# Shaping a minibinder's interface with a DUF2922 protein

The target was a DUF2922 domain-containing protein from a Bacillota bacterium.

Target sequence: METTLQLVFLNAGGGRVTLSIPQPLADLTAVTVEAAMDQIINANVFVSAGGGLTSKVRAVLVSRQTEEIAEF

Starting minibinder sequence: DDDEELRAVSNPSEKVVEKAAREVVEKFGSEPRFVSAVYSPSSANRKYLLHFVDDKGNVYLVIIDEDGNIYLAFNLRKAQ

The predicted pose of the binder on its target:
């Protein structure tokens, strides 16, 4: 199983920027993730094509499972 | 409509990674293991978000540039 935490922000131009963190811990909470996203915005160092990060859109935990049924 | 994804890429220099790991030890008292880095595109002084873990299940995020300046060190599990 592959797990990725996707942090989705808005930039100054209204565009979306996704920050992907592979294999995060399973017991993340909305409170801790929100705090991390606020700190990333406040650091003000990630400049996208549409400007710096300005607000939080969502945090998504994406899991992918692959099972090989057969090999020929 | 400027959807943009920052992704894991080639690691920054060993010295940059080591400095970020030292900051984690100094701030959190943990010996971290480096996992991955993503970077901000189109930056002359590239900023990295470095992802570390430890044996206790903590996830550390460090924002550092190529000159070794640290902008954030944060324990994602503890929100600090």
């Amino acid at each position: 199983m592959e797990t990725t935490l996707q942090l989705v922000f808005l930039n100054a131009g209204g565009g979306r920027v996704t920050l992907s963190i592979p294999q995060p811990l399973a017991d993340l909470t909305a409170v801790t993730v929100e705090a991390a996203m606020d700190q990333i915005i406040n650091a003000n160092v990630f400049v996208s094509a549409g400007g710096g990060l300005t607000s939080k859109v969502r945090a998504v935990l994406v899991s992918r499972q692959t099972e090989e049924i057969a090999e020929f | 409509d400027d959807d943009e994804e920052l992704r894991a890429v080639s690691n920054p220099s060993e010295k940059v990674v080591e400095k970020a790991a030292r900051e984690v030890v100094e701030k959190f008292g943990s010996e971290p293991r480096f996992v991955s880095a993503v970077y901000s595109p189109s930056s002359a002084n590239r900023k990295y978000l470095l992802h570390f873990v430890d044996d206790k299940g903590n996830v550390y995020l460090v924002i550092i540039d190529e000159d070794g300046n640290i902008y954030l060190a944060f324990n994602l599990r503890k929100a600090q």

All the structures and binding effects described here were predicted by computation, and none was measured.

## The binder's sheet and N-terminal loop

The first variant, H51T/F74I, replaced two ring-bearing residues in the binder's sheet. H51 had rested against target I21 and hydrogen-bonded to the backbone of target P22, while F74 lay on A35, A36 and Q39 of the target's helix. The pair came out ahead in the prediction and became the parent, the design on which further changes were made.

T51 kept the contact with target I21, and I74 touched only target A36. Elsewhere, binder V53 reached target P24, and binder A79 met target A35 and A36. Smaller, β-branched side chains suit strands and may have let the surfaces settle together, though neither change was tested alone.

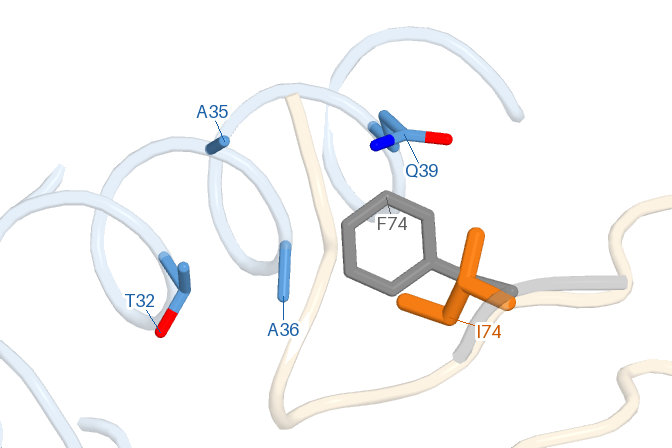
F74I beside target T32, A35, A36 and Q39, with the old side chain in gray, the new one in orange and target residues in blue. Only one of the repeated predictions is pictured each time, with dashes for its possible hydrogen bonds; the description keeps to bonds found in a majority of the models.

In E4R/V59I, the first change fell on a loop residue that paired its backbone with target R16 and T18, touched S48 and hydrogen-bonded to the backbone of A49. V59, on the binder's third strand, leaned on target Q23. The variant ranked level with the parent and was not kept. R4 only grazed target R16 and T18, I59 met target P24, and binder L49 lost target I21. The contacts do not explain why loosening the loop cost so little.

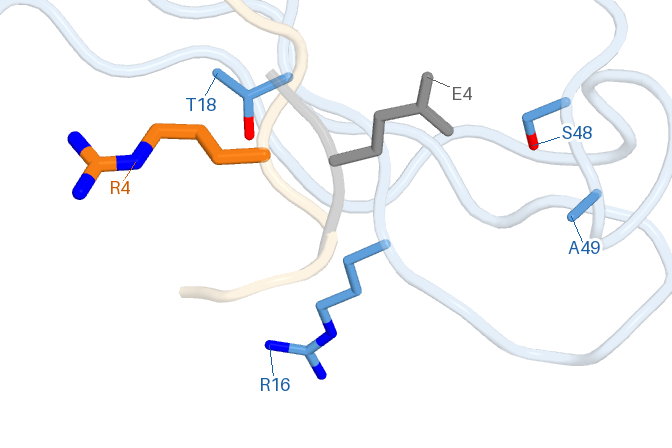
E4R with target R16, T18, S48 and A49.

D3Y/K47L altered two binder loops, where D3 had brushed target R16 and K47 had lain against target V45. The combination was predicted to be severely damaging, and no reliable binding arrangement emerged. Lysine can offer its carbon chain to a valine while keeping its charge in water, a fit that branched leucine may not reproduce. The tyrosine could equally have been responsible.

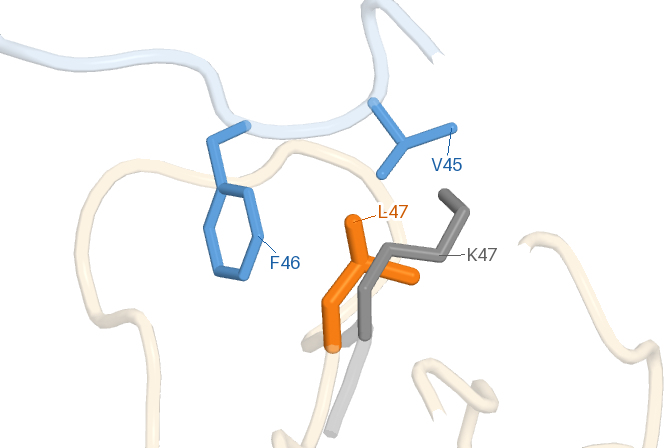
K47L next to target V45 and F46.

E4A/G57F trimmed the glutamate that reached target S48 and A49, and added a ring at a third-strand position with no steady target contact. The prediction was essentially unchanged, so the parent stayed. A4 preserved the backbone hydrogen bonds to target R16 and T18, which need no particular side chain. F57 found target L25, and binder T51 gained target P22. These additions may have offset the glutamate's lost contacts, or both effects may have been small.

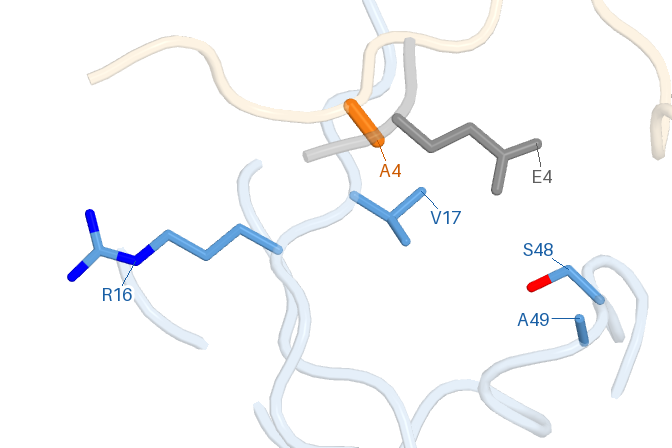
E4A among target R16, V17, S48 and A49.

## The binder's strands and C-terminal tail

Binder I63, on the third strand, sat against target V45 and F46, and Y71 on the fourth also covered V45. With I63T/Y71N, the design ranked lower. Both new residues kept the same partners, and binder S42 even added a hydrogen bond to the backbone of target A49. Small polar side chains probably shielded this hydrophobic patch less well, despite remaining close enough to touch it.

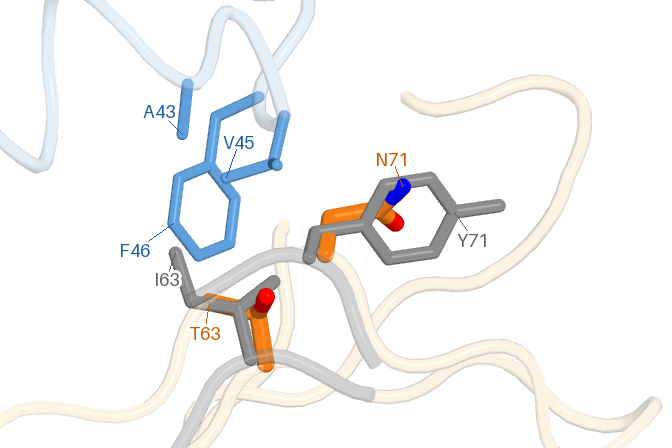
I63T/Y71N facing target A43, V45 and F46.

V59F/I63V enlarged the binder residue beside target Q23 and shortened the one on target V45 and F46. It came out behind in the prediction. F59 spread across target Q23, P24 and L25, V63 retained its partners, and binder I74 gained target Q39, but binder V53 lost target P24. The ring may have displaced its neighbor. Alternatively, position 63 may need isoleucine's bulk, since both variants that shrank it fell behind, although each carried another change.

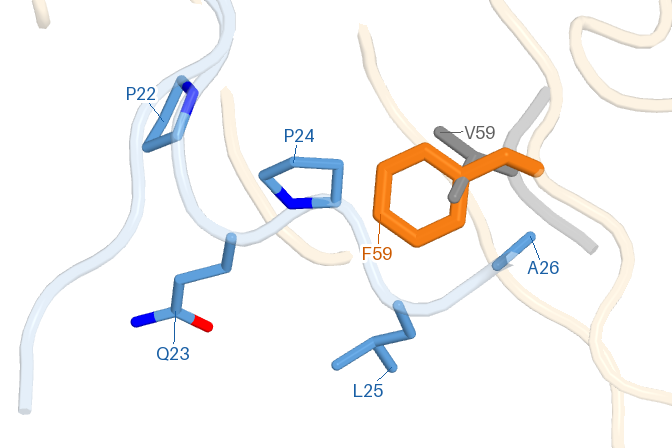
V59F alongside target P22, Q23, P24, L25 and A26.

In the binder's tail, R77A removed an arginine that made only glancing contact with target D27 and T32. This was predicted to be tolerated, with no gain to carry forward. A77 skimmed the same residues, and binder V53 lost target P24. The starting design's salt bridge between R77 and target D27 was already absent in the parent, which may be why the charge was dispensable.

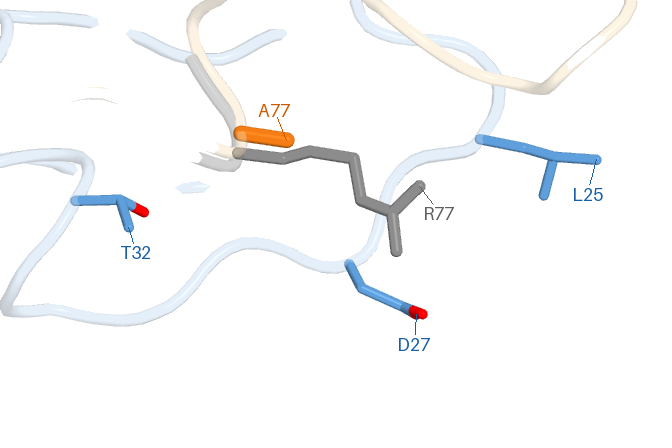
R77A near target L25, D27 and T32.

V38L lengthened a residue on the binder's first strand that scarcely reached target S20. The variant ranked about the same as the parent and was set aside. L38 made a hydrophobic contact with target L19, while the backbone of binder Q80 lost a hydrogen bond to target Q39. The gain and the loss may have roughly canceled.

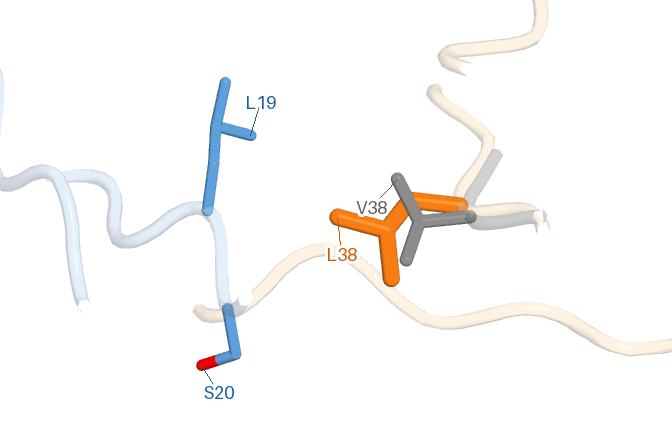
V38L opposite target L19 and S20.

L76E put a charge in the binder's tail. The backbone of L76 hydrogen-bonded to target T32, and in the starting design this leucine had also nestled against target L28. The variant ranked far lower and could not be placed on the target with confidence. Glutamate can make the same backbone bond, so the likelier problem was a carboxylate in hydrophobic surroundings, where it would shed water with little in return.

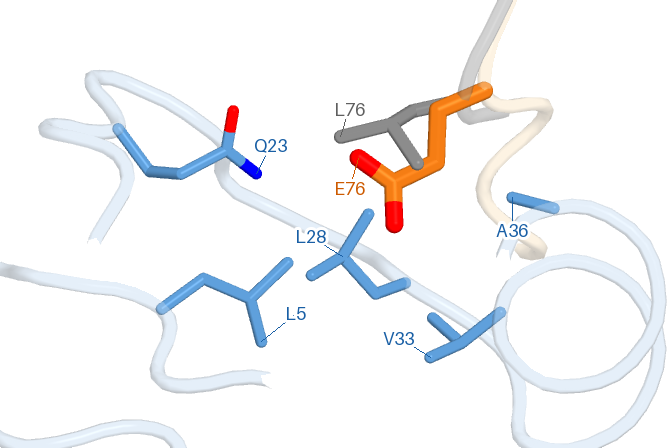
L76E laid onto the earlier design's pose, with target L5, Q23, L28, V33 and A36.

## Binder loops along the target's strand and V45–A49 loop

D2N neutralized a residue near the binder's N-terminus that lightly brushed target R16. It made no appreciable difference to the prediction, and the parent was retained. N2 had no steady partner on the target, suggesting that any attraction between the aspartate and the arginine had contributed little.

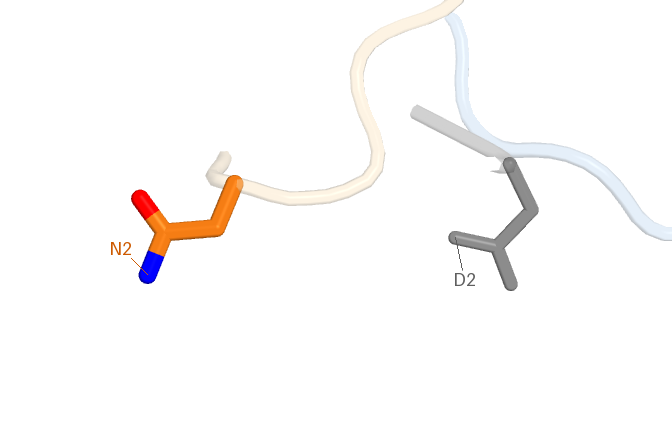
D2N with the old binder laid onto the new pose and no target residue close enough to draw.

Binder S40, in the loop after the first strand, touched target F46 and hydrogen-bonded to the backbone of target V47. S40D was predicted to be damaging. D40 still bonded to that backbone and now pressed against V47, but no longer against F46. A charged group was probably harder to accommodate beside these hydrophobic residues than serine's small, neutral hydroxyl.

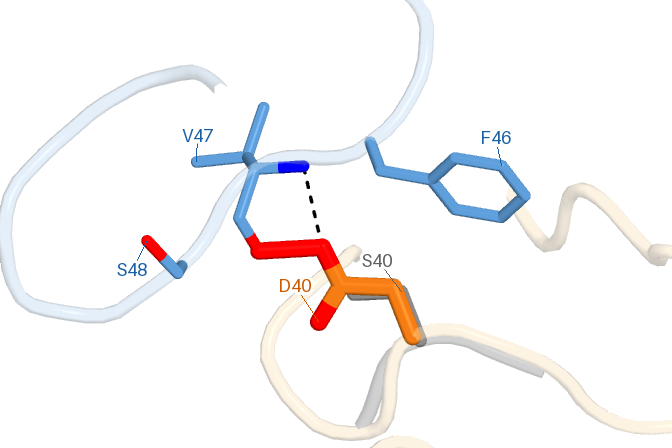
S40D beside target F46, V47 and S48.

E5K reversed the charge of a binder loop residue resting on target T18. The variant came out neither ahead nor behind in the prediction and was not adopted. K5 hardly reached T18, and binder L49 lost its contact with target I21. The sign of the charge seemed to matter little here, perhaps because either side chain could stay largely in water.

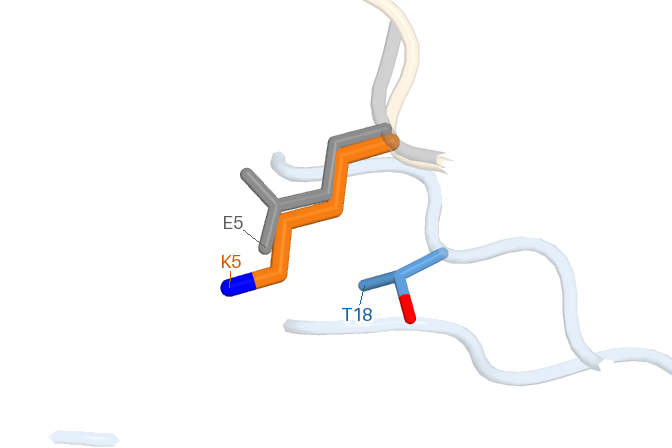
E5K next to target T18.

S43Q extended a binder loop residue that had no consistent contact with the target. The change was predicted to be advantageous, and this variant became the parent. Q43 hydrogen-bonded to the backbone of target V45 and V47 and lay against F46 and V47, while binder S42 gained a contact with target S48. Glutamine apparently spanned a gap that serine could not, bringing a neutral amide to the exposed backbone of the target's loop.

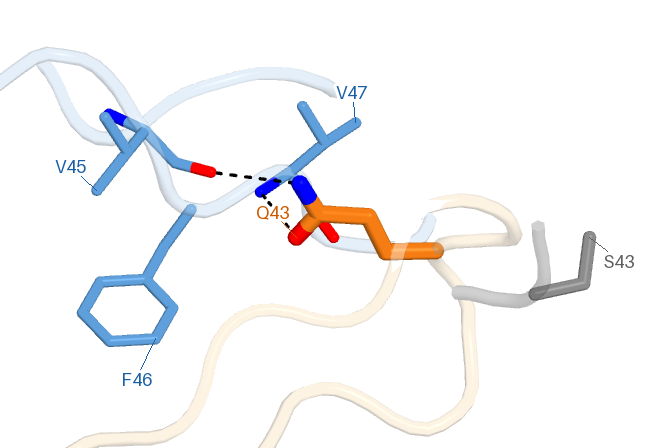
S43Q with target V45, F46 and V47, the old binder laid onto the new pose.

D2N was then made in this new parent, where D2 had no steady target partner. The ranking hardly moved, and the aspartate stayed. N2 made only faint contact with target N11, G15 and R16, consistent with a position on the fringe of the interface.

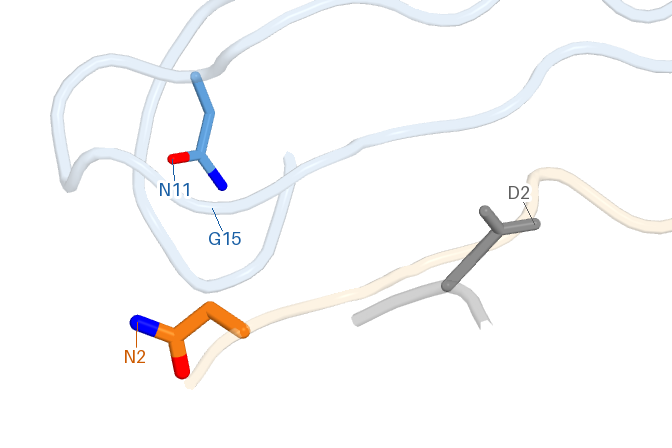
D2N near target N11 and G15, the old binder laid onto the new pose.

## Around target L19, F46 and the helix

On the binder's second strand, L49 touched both L19 and F46 of the target. L49Y came out far behind in the prediction, leaving no trustworthy model of the complex. With no new contacts to inspect, crowding is only a plausible explanation: a rigid, hydroxyl-tipped ring may not fit the hydrophobic space that leucine filled.

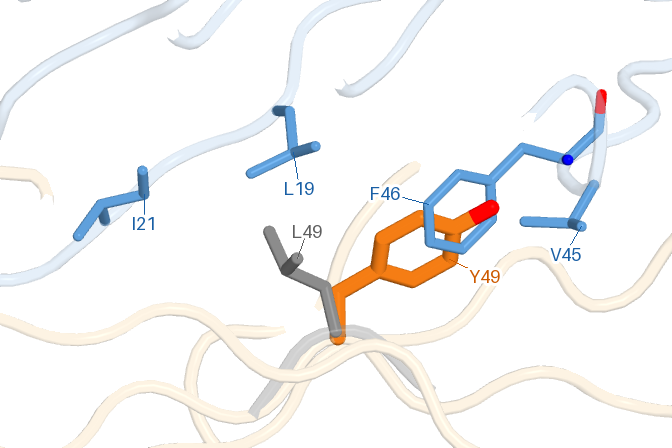
L49Y laid onto the earlier design's pose, with target L19, I21, V45 and F46.

A79Q enlarged the binder tail residue that sat on A35 and A36 of the target's helix. It ranked lower than the parent. Q79 kept both contacts, added target T32 and hydrogen-bonded to target Q39, so the contacts alone do not explain the result. Confining a flexible, polar side chain where a methyl group had sufficed may have cost more than it returned.

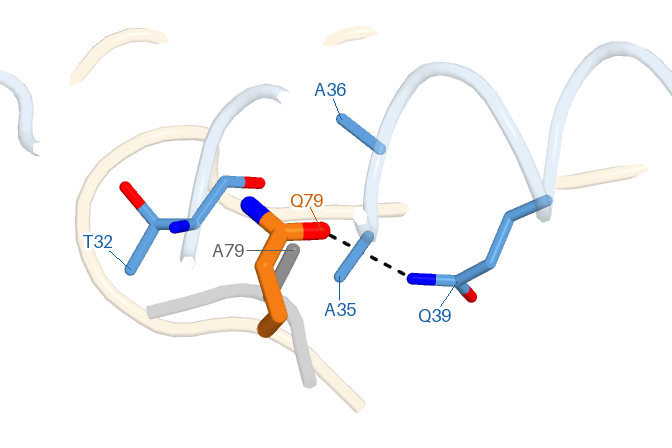
A79Q against target T32, A35, A36 and Q39.

Q43M replaced the binder glutamine that bonded to the backbone of target V45 and V47 and rested on F46 and V47. The prediction put this variant behind. M43 merely skimmed V45 and V47, binder S40 lost its hydrogen bond to V47, and binder S42 slipped off target S48. New contacts from binder E5 to target T18 and from binder I74 to target Q39 did not compensate. Methionine has the reach but no amide, and serine is polar but short, so this position probably rewarded length and hydrogen bonding together.

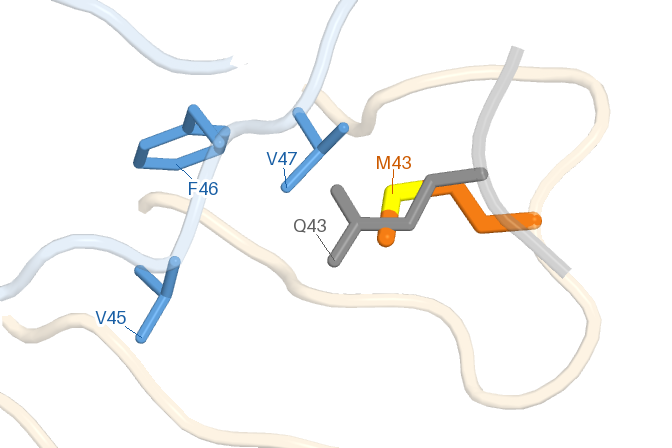
Q43M facing target V45, F46 and V47.

V38L was tried again, now in the parent carrying Q43, where V38 only grazed target L19 and S20. It ranked higher and was kept. L38 met target L19 as before. This time binder E4 also gained contacts with target V17 and A49 and a hydrogen bond to target S48, while binder E5 lost one to target S20. The two parents differed only by S43Q, so a better-anchored loop may have allowed the leucine to help, although variation between predictions cannot be excluded.

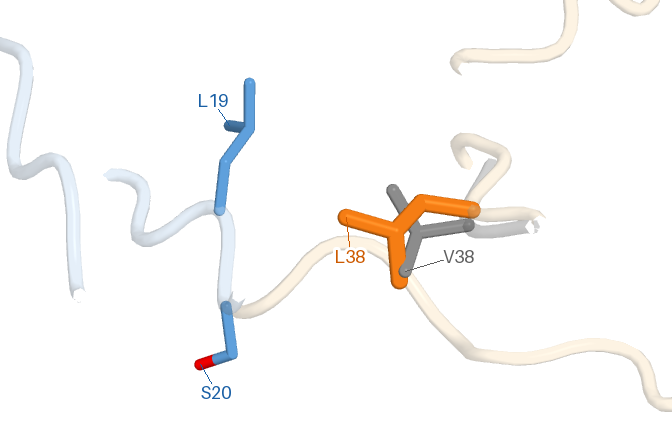
V38L with target L19 and S20.

## What this target wants from a binder

The best design overall had this sequence: DDDEELRAVSNPSEKVVEKAAREVVEKFGSEPRFVSALYSPSQANRKYLLTFVDDKGNVYLVIIDEDGNIYLAINLRKAQ

It carried V38L/S43Q/H51T/F74I and ranked far higher than the starting design, with a confidently predicted interface.

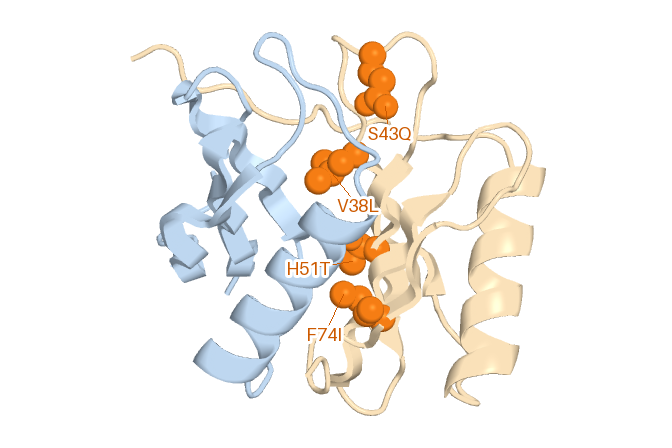
The whole final complex, with the target in pale blue, the binder in pale orange and side chains that differ from the start as orange spheres.

The predictions favored a sheet of medium-sized hydrophobic side chains over target L19, I21, V45 and F46. Binder L38, L49, L61 and I63 supplied that surface, flanked by L6, K47 and Y71, while binder E4 and L6 paired their backbones with the target's strand. Compact T51 and I74 were favored as a pair. Along the target's helix and the loop before it, the preferred binder placed L72 on Q39 and I40, a small alanine at 79 on A35 and A36, and leucine at 76 beside L28.

At the backbone of target V45 and V47, the predictions favored neutral hydrogen-bonding side chains of suitable length: serine at binder position 40 and glutamine at 43. Binder positions 2, 5 and 77 tolerated the changes in charge that were tried.

The predictions argued most strongly against tyrosine at binder position 49, glutamate at 76 and the D3Y/K47L pair. They also disfavored aspartate at 40, methionine at 43, glutamine at 79 and both pairs that shrank I63. Added contacts did not reliably improve predicted binding, which seemed to depend more on each side chain's size and polarity suiting its surroundings.